# Side-chain preferences at the surface of a DUF4326 domain-containing protein

A loop phenylalanine lies among aliphatic side chains on the target, a DUF4326 domain-containing protein, forming a hydrophobic patch between a helix and a strand. A 93-residue helical minibinder is modelled against this site. Every structure and binding outcome described here is computed rather than measured.

Target sequence: MVGSINVTKIGNPGIADKYIRIDRLSIFGNPHHLHFEKDRTDVISKYETWFIEQINTNGLFKTLVEDMVNDVRKGVSINLMCHCAPKPCHGDVIKRYMESLL

Starting binder: SALEAFEELFKEDPDAAKDVIRIALEILDEAEQRGEMSEELKRVKRLLAKIYLELEGRPLLSEERLDEILRDAKRIIEENPELFAEAFDRFNQ

Folding the sequences together gives this model.
Amino acid sequence: MVGSINVTKIGNPGIADKYIRIDRLSIFGNPHHLHFEKDRTDVISKYETWFIEQINTNGLFKTLVEDMVNDVRKGVSINLMCHCAPKPCHGDVIKRYMESLL
Amino acid sequence: SALEAFEELFKEDPDAAKDVIRIALEILDEAEQRGEMSEELKRVKRLLAKIYLELEGRPLLSEERLDEILRDAKRIIEENPELFAEAFDRFNQ
């Protein structure tokens, strides 16, 4: 029985077994600033490139993501908390990556 | 001692204590890359990773849960004083 992964807002995190901040105070934060709404897709795409680079080159980053994936495989629900939800954001990148490993 | 320093830091600034744990995980990752990871240290890495991630949920953690996390961290530090001495040395740079 596999758990769930959702992206939620820090101020309204929803219900889950675990809550992980993914804002700029977190190792998972997006280093790319969103200045204009029209750039949202591009900023998220830049994050995806950066995220994959971290997975491939940063052992700590990979270990933390793998621990979250293992929890979800065991039935744990995890809410990734950002400032942008429910708008598309870098949390969607993390969620899709984790889901691909279930 | 590293144990006393961690407990004081955790109570004063849990985010800074989280950074010390991150540094300890980086030290362990470096050891793994050198092929120097024992089964005991692999277990330590997994335990610290879980503590680190739980602290990422801190705004929603109760004081009771924070106390439990601190106790778990203190046991790991007590059993691995050299790891945390190095982590604190790096943290204070």
């Amino acid at each position: 029985m596999v758990g769930s992964i959702n992206v939620t807002k820090i101020g309204n995190p929803g219900i889950a077994d675990k809550y992980i901040r993914i804002d700029r105070l977190s190792i998972f934060g997006n280093p790319h600033h969103l200045h204009f709404e029209k750039d949202r897709t591009d900023v998220i795409s830049k994050y995806e490139t950066w995220f994959i680079e971290q997975i491939n080159t940063n052992g700590l980053f990979k270990t933390l993501v793998e621990d979250m994936v293992n929890d979800v495989r065991k039935g744990v629900s995890i809410n990734l908390m950002c400032h942008c939800a429910p708008k598309p954001c870098h949390g969607d990148v993390i969620k899709r990556y984790m889901e691909s490993l279930l | 001692s590293a144990l006393e320093a961690f407990e004081e830091l955790f109570k004063e600034d849990p985010d800074a204590a989280k950074d010390v744990i991150r540094i300890a995980l980086e030290i362990l990752d470096e050891a793994e890359q050198r092929g120097e990871m024992s089964e005991e240290l692999k277990r330590v890495k997994r335990l610290l990773a879980k503590i680190y991630l739980e602290l990422e949920g801190r705004p929603l953690l109760s004081e009771e849960r924070l106390d439990e996390i601190l106790r778990d961290a203190k046991r790991i530090i007590e059993e691995n004083p050299e790891l945390f001495a190095e982590a604190f040395d790096r943290f204070n740079q």

Each mutant is compared with the reference, the best design up to that point.

## The hydrophobic patch and its surroundings

The mutant L53->G shows a large loss of predicted affinity. Binder L53, on helix 3, nestles among target I20, F28, L64, D67 and M68, whereas the glycine mutant cannot be placed reliably. Glycine probably leaves the patch unfilled and may also destabilize the helix.

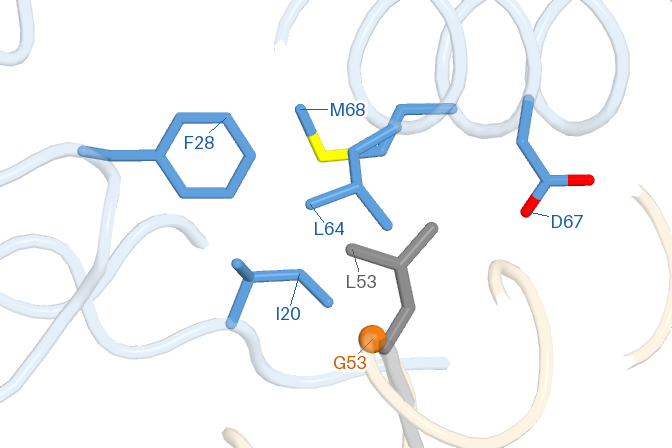
L53->G beside target I20, F28, L64, D67 and M68, with the old side chain gray, the new residue orange and target residues blue. In every panel, a dashed line is a polar contact in that particular model; the discussion ignores those that don't recur across predictions.

After Y52->L/E56->W, the binder is predicted to hold the target far more loosely than the reference does. Binder Y52 originally rests against target L64, while binder E56 touches target I20 and shares a backbone hydrogen bond with target R21. No dependable complex emerges, and the effects of the two replacements cannot be separated.

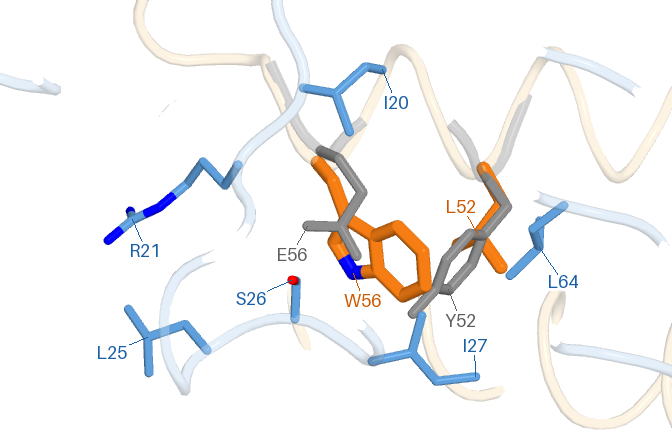
Y52->L/E56->W with target I20, R21, L25, S26, I27 and L64.

With D29->M/L53->K/L60->Y in the binder, computed affinity falls sharply. In the reference, binder D29 meets target G59, and binder L60 lies against target P13, Y19 and M81. The mutant's placement is uncertain. Burying a lysine in the hydrophobic seat of binder L53 is a plausible cause, though it is not tested alone.

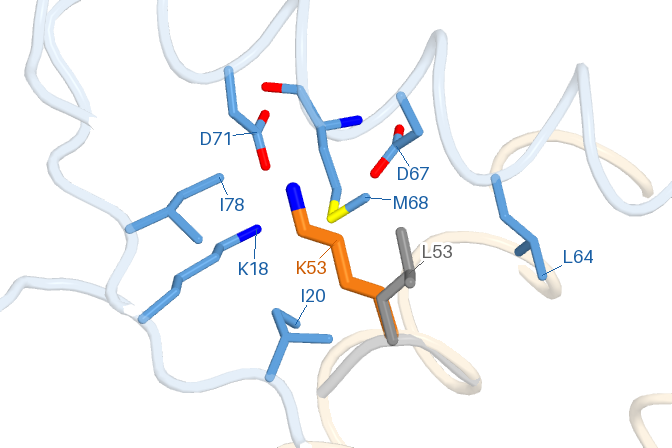
L53->K, overlaid on the reference pose, near target I20, L64, D67, M68 and D71.

When K18->W is introduced into the reference, modelled binding is greatly weakened. Binder K18, on helix 2, has no consistent target partner here, yet the tryptophan mutant finds no convincing position. The contacts do not explain this loss.

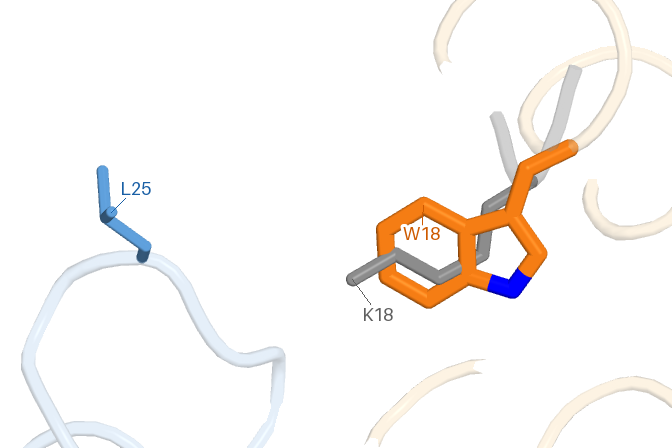
Binder K18->W near target L25.

## The charged rim and the binder loop

The mutant K50->H gains predicted affinity and becomes the reference. Binder K50 forms salt bridges with target D67 and D71 but sits close to the like charge of target K18. Histidine instead hydrogen-bonds to target K18 and D67. Being mostly neutral, it may relieve repulsion while still suiting this polar rim.

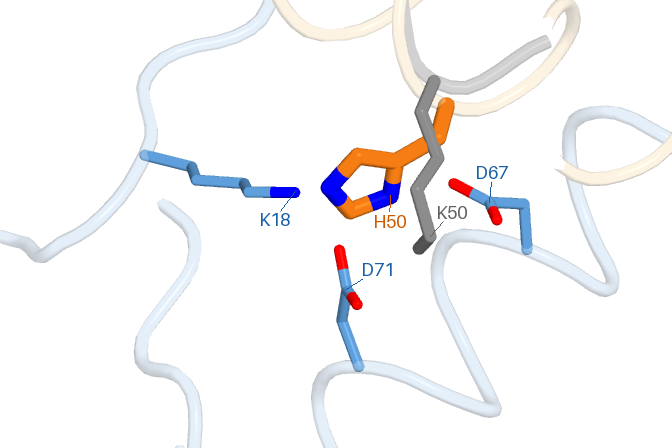
K50->H with target K18, D67 and D71.

After R58->W, the binder is expected to grip the target more loosely than the reference does. Binder R58, in the loop after helix 3, only grazes target R21, and tryptophan finds no lasting partner. Binder E54 gains a salt bridge with target K18, but binder E56 loses its backbone hydrogen bond with target R21, which may matter more.

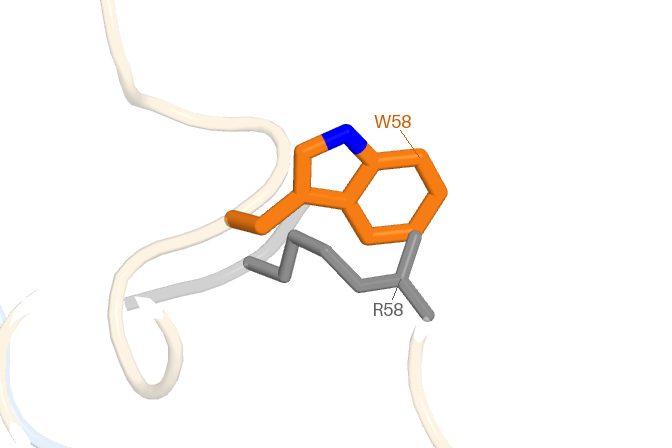
R58->W, with no target residue near enough to be drawn.

Putting A49->R/L60->F into the binder lowers predicted affinity steeply. Where binder A49 merely brushes the target helix, arginine lies along target T63 and L64 and forms a salt bridge with target D67. Binder F60 retains target P13 and M81 but loses target Y19. Elsewhere, binder K18 and Y52 gain hydrogen bonds to the target backbone, while binder H50 loses its hydrogen bonds and binder K45 leaves target T63. These exchanges do not clearly account for so large a drop.

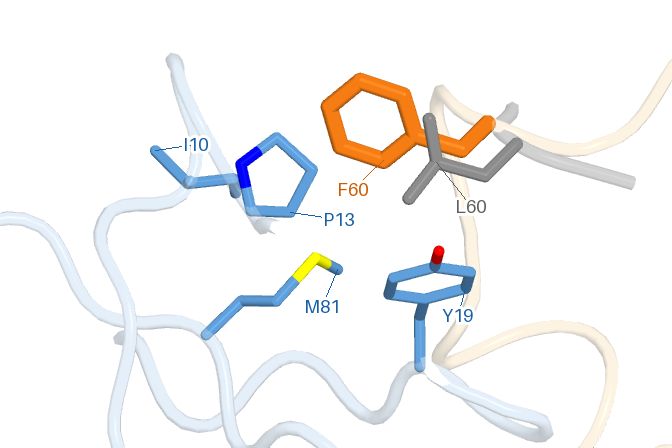
Binder L60->F with target I10, P13, Y19 and M81.

## The strand edge

When L25->F/E26->F/G57->Y enters the reference, computed binding is severely weakened. Binder L25 and E26 originally lean on target L60, and binder G57 pairs with the backbone of target Y19. The mutant has no trustworthy docked structure. Tyrosine may crowd the close approach that glycine allows, although either phenylalanine could also be responsible.

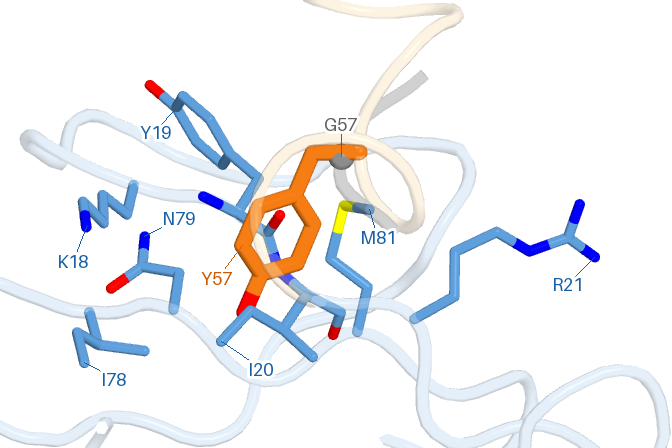
G57->Y, overlaid on the reference pose, near target K18, Y19, I20, R21 and M81.

The mutant D29->S/E56->L/L60->F suffers a large loss of predicted affinity. The original binder residues touch the target helix at G59, its strand at I20 and R21, and the surface around its P13, respectively. Without a reliable model of the new contacts, no single replacement can be blamed.

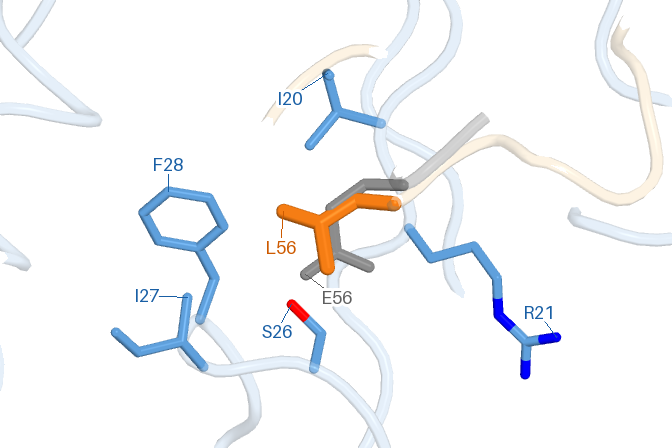
E56->L with target I20, R21, S26, I27 and F28.

After A49->R/E56->L/L60->F, the binder is predicted to hold the target far more tightly than the reference does, and all three replacements are carried forward. Binder L56 keeps the backbone hydrogen bond with target R21 and extends its packing from target I20 to R21, S26 and F28. Binder R49 spans target L60, T63 and L64 and pairs with target D67, while binder F60 covers target P13, Y19 and M81. Binder K18 and Y52 hydrogen-bond to the backbone of target L25 and I27, respectively, although binder H50 again loses its hydrogen bonds.

Only E56->L separates this mutant from A49->R/L60->F, so leucine is decisive in this setting, probably because it suits the patch better than a carboxylate. Its presence in D29->S/E56->L/L60->F, however, suggests that the benefit depends on having binder R49 as well.

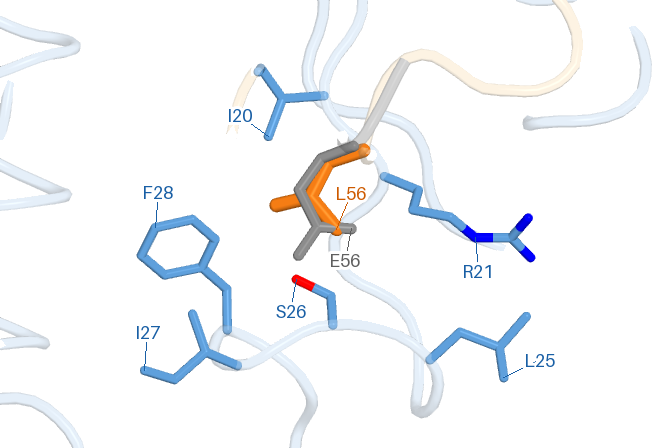
E56->L with target I20, R21, L25, S26, I27 and F28.

## The target helix and the neighbouring loop

With D29->S alone in the binder, predicted affinity holds, and the reference is retained. Binder D29 sits against target G59 and L60, whereas serine only skims target L60. This peripheral contact appears to contribute little.

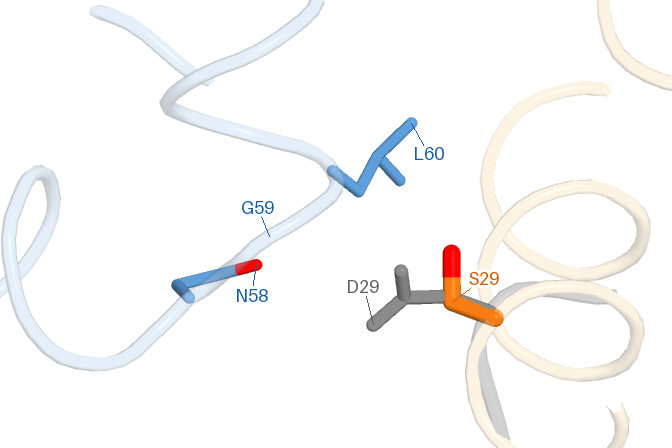
D29->S with target N58, G59 and L60.

When Y52->D is introduced, modelled binding is greatly weakened. Binder Y52 lays its ring against target I27 and L64 and hydrogen-bonds to the backbone of target I27, while the mutant has no well-defined placement. Aspartate is probably too short for that bond and too polar for those neighbours.

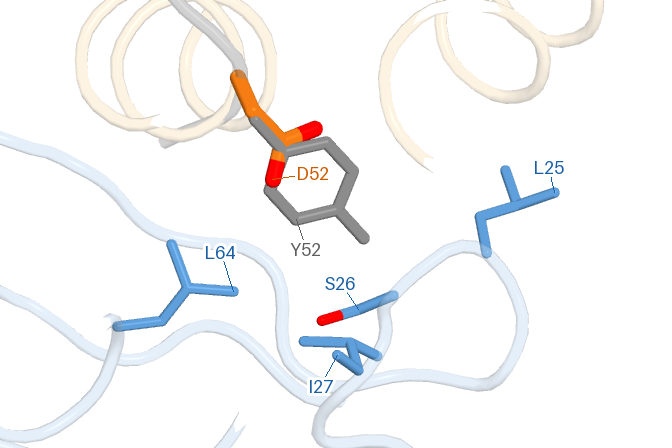
Y52->D, overlaid on the reference pose, with target L25, S26, I27 and L64.

After E26->V/L56->F, the binder is expected to hold on far more loosely than the reference does. Binder E26 has only a glancing contact with target L60, whereas binder L56 fits against target I20, R21, S26 and F28. No reliable complex is obtained. The rigid ring may be too bulky for this space, but an effect of the valine cannot be excluded.

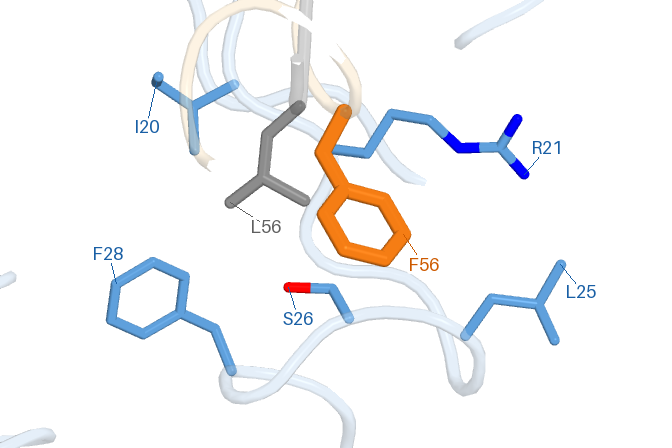
L56->F with target I20, R21, L25, S26 and F28.

The mutant R49->Y loses much of its predicted affinity. Binder R49 offers an aliphatic stem to target L60, T63 and L64 and a positive tip to target D67. Tyrosine cannot supply that charge, which may be why the mutant fails to dock convincingly.

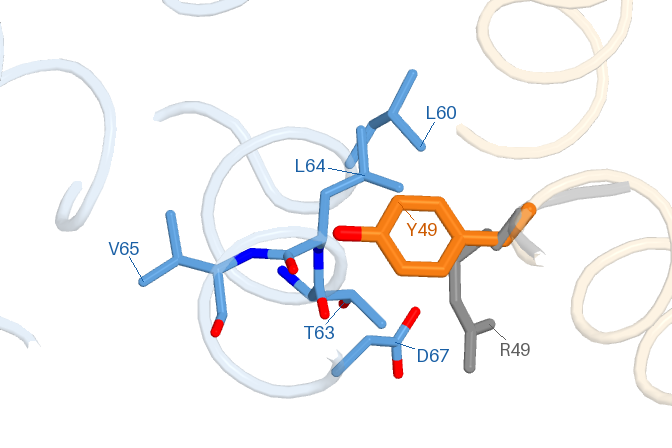
R49->Y, overlaid on the reference pose, with target L60, T63, L64, V65 and D67.

When D29->S/K45->F is put into the binder, computed affinity rises, and this mutant becomes the reference. Binder K45 has no stable contact beforehand, whereas phenylalanine settles against target L60. Binder S29 only lightly touches target G59 and L60. Since D29->S alone is neutral, the gain probably comes from the ring covering the target leucine.

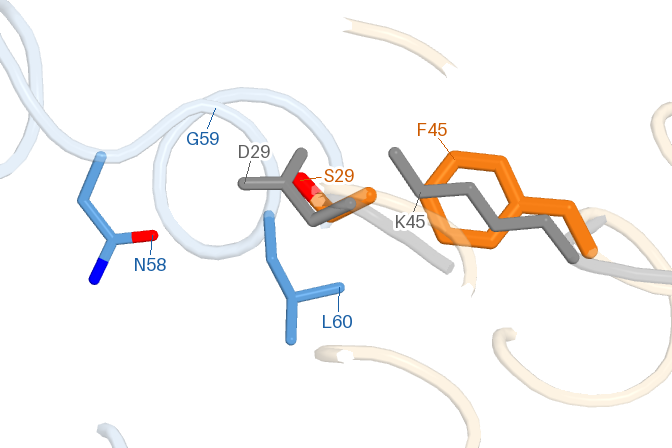
D29->S/K45->F with target N58, G59 and L60.

When K18->E/E26->A is introduced, predicted binding is essentially unchanged, and the pair is not kept. Binder position 18 trades a hydrogen bond to the backbone of target L25 for a salt bridge with target R21, and binder position 26 remains marginal to target L60. Binder D15 also pairs with target R21, but binder R58 loses its hydrogen bond to that residue and binder L53 leaves target I20. The gains and losses appear to cancel.

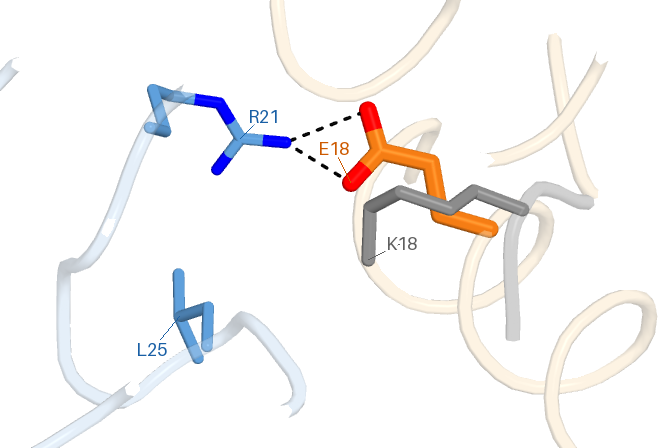
Binder K18->E with target R21 and L25.

## The interface as a whole

The best design carries D29->S/K45->F/A49->R/K50->H/E56->L/L60->F and is predicted to bind far better than the starting binder.

Final binder: SALEAFEELFKEDPDAAKDVIRIALEILSEAEQRGEMSEELKRVFRLLRHIYLELLGRPFLSEERLDEILRDAKRIIEENPELFAEAFDRFNQ

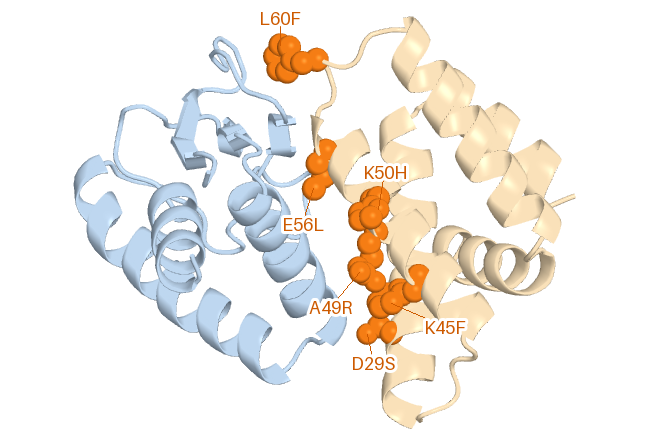
The final complex, with the target pale blue, the binder pale orange and side chains that differ from the start as orange spheres.

The predictions favor an interface carried by binder helix 3. Its L53 and L56 fill the patch around target I20 and F28, its Y52 reaches the backbone of target I27, and its R49 crosses the target helix to D67. Binder R49 and L56 succeed together, in the company of binder F60, which finally rests on target I10, P13 and M81. Binder L56 and G57 also pair with the backbone of the target strand. At the margins, the models prefer phenylalanine at binder position 45 and, where tested, histidine over lysine at 50, while serine is tolerated at 29.

The predictions disfavor removing the side chain at binder position 53, shortening 52 to an acid, exchanging R49 for tyrosine, and placing tryptophan at 18 or 58. Charge at binder position 53 and aromatic rings at 56 or 57 also look unfavorable, though that evidence comes only from combined replacements.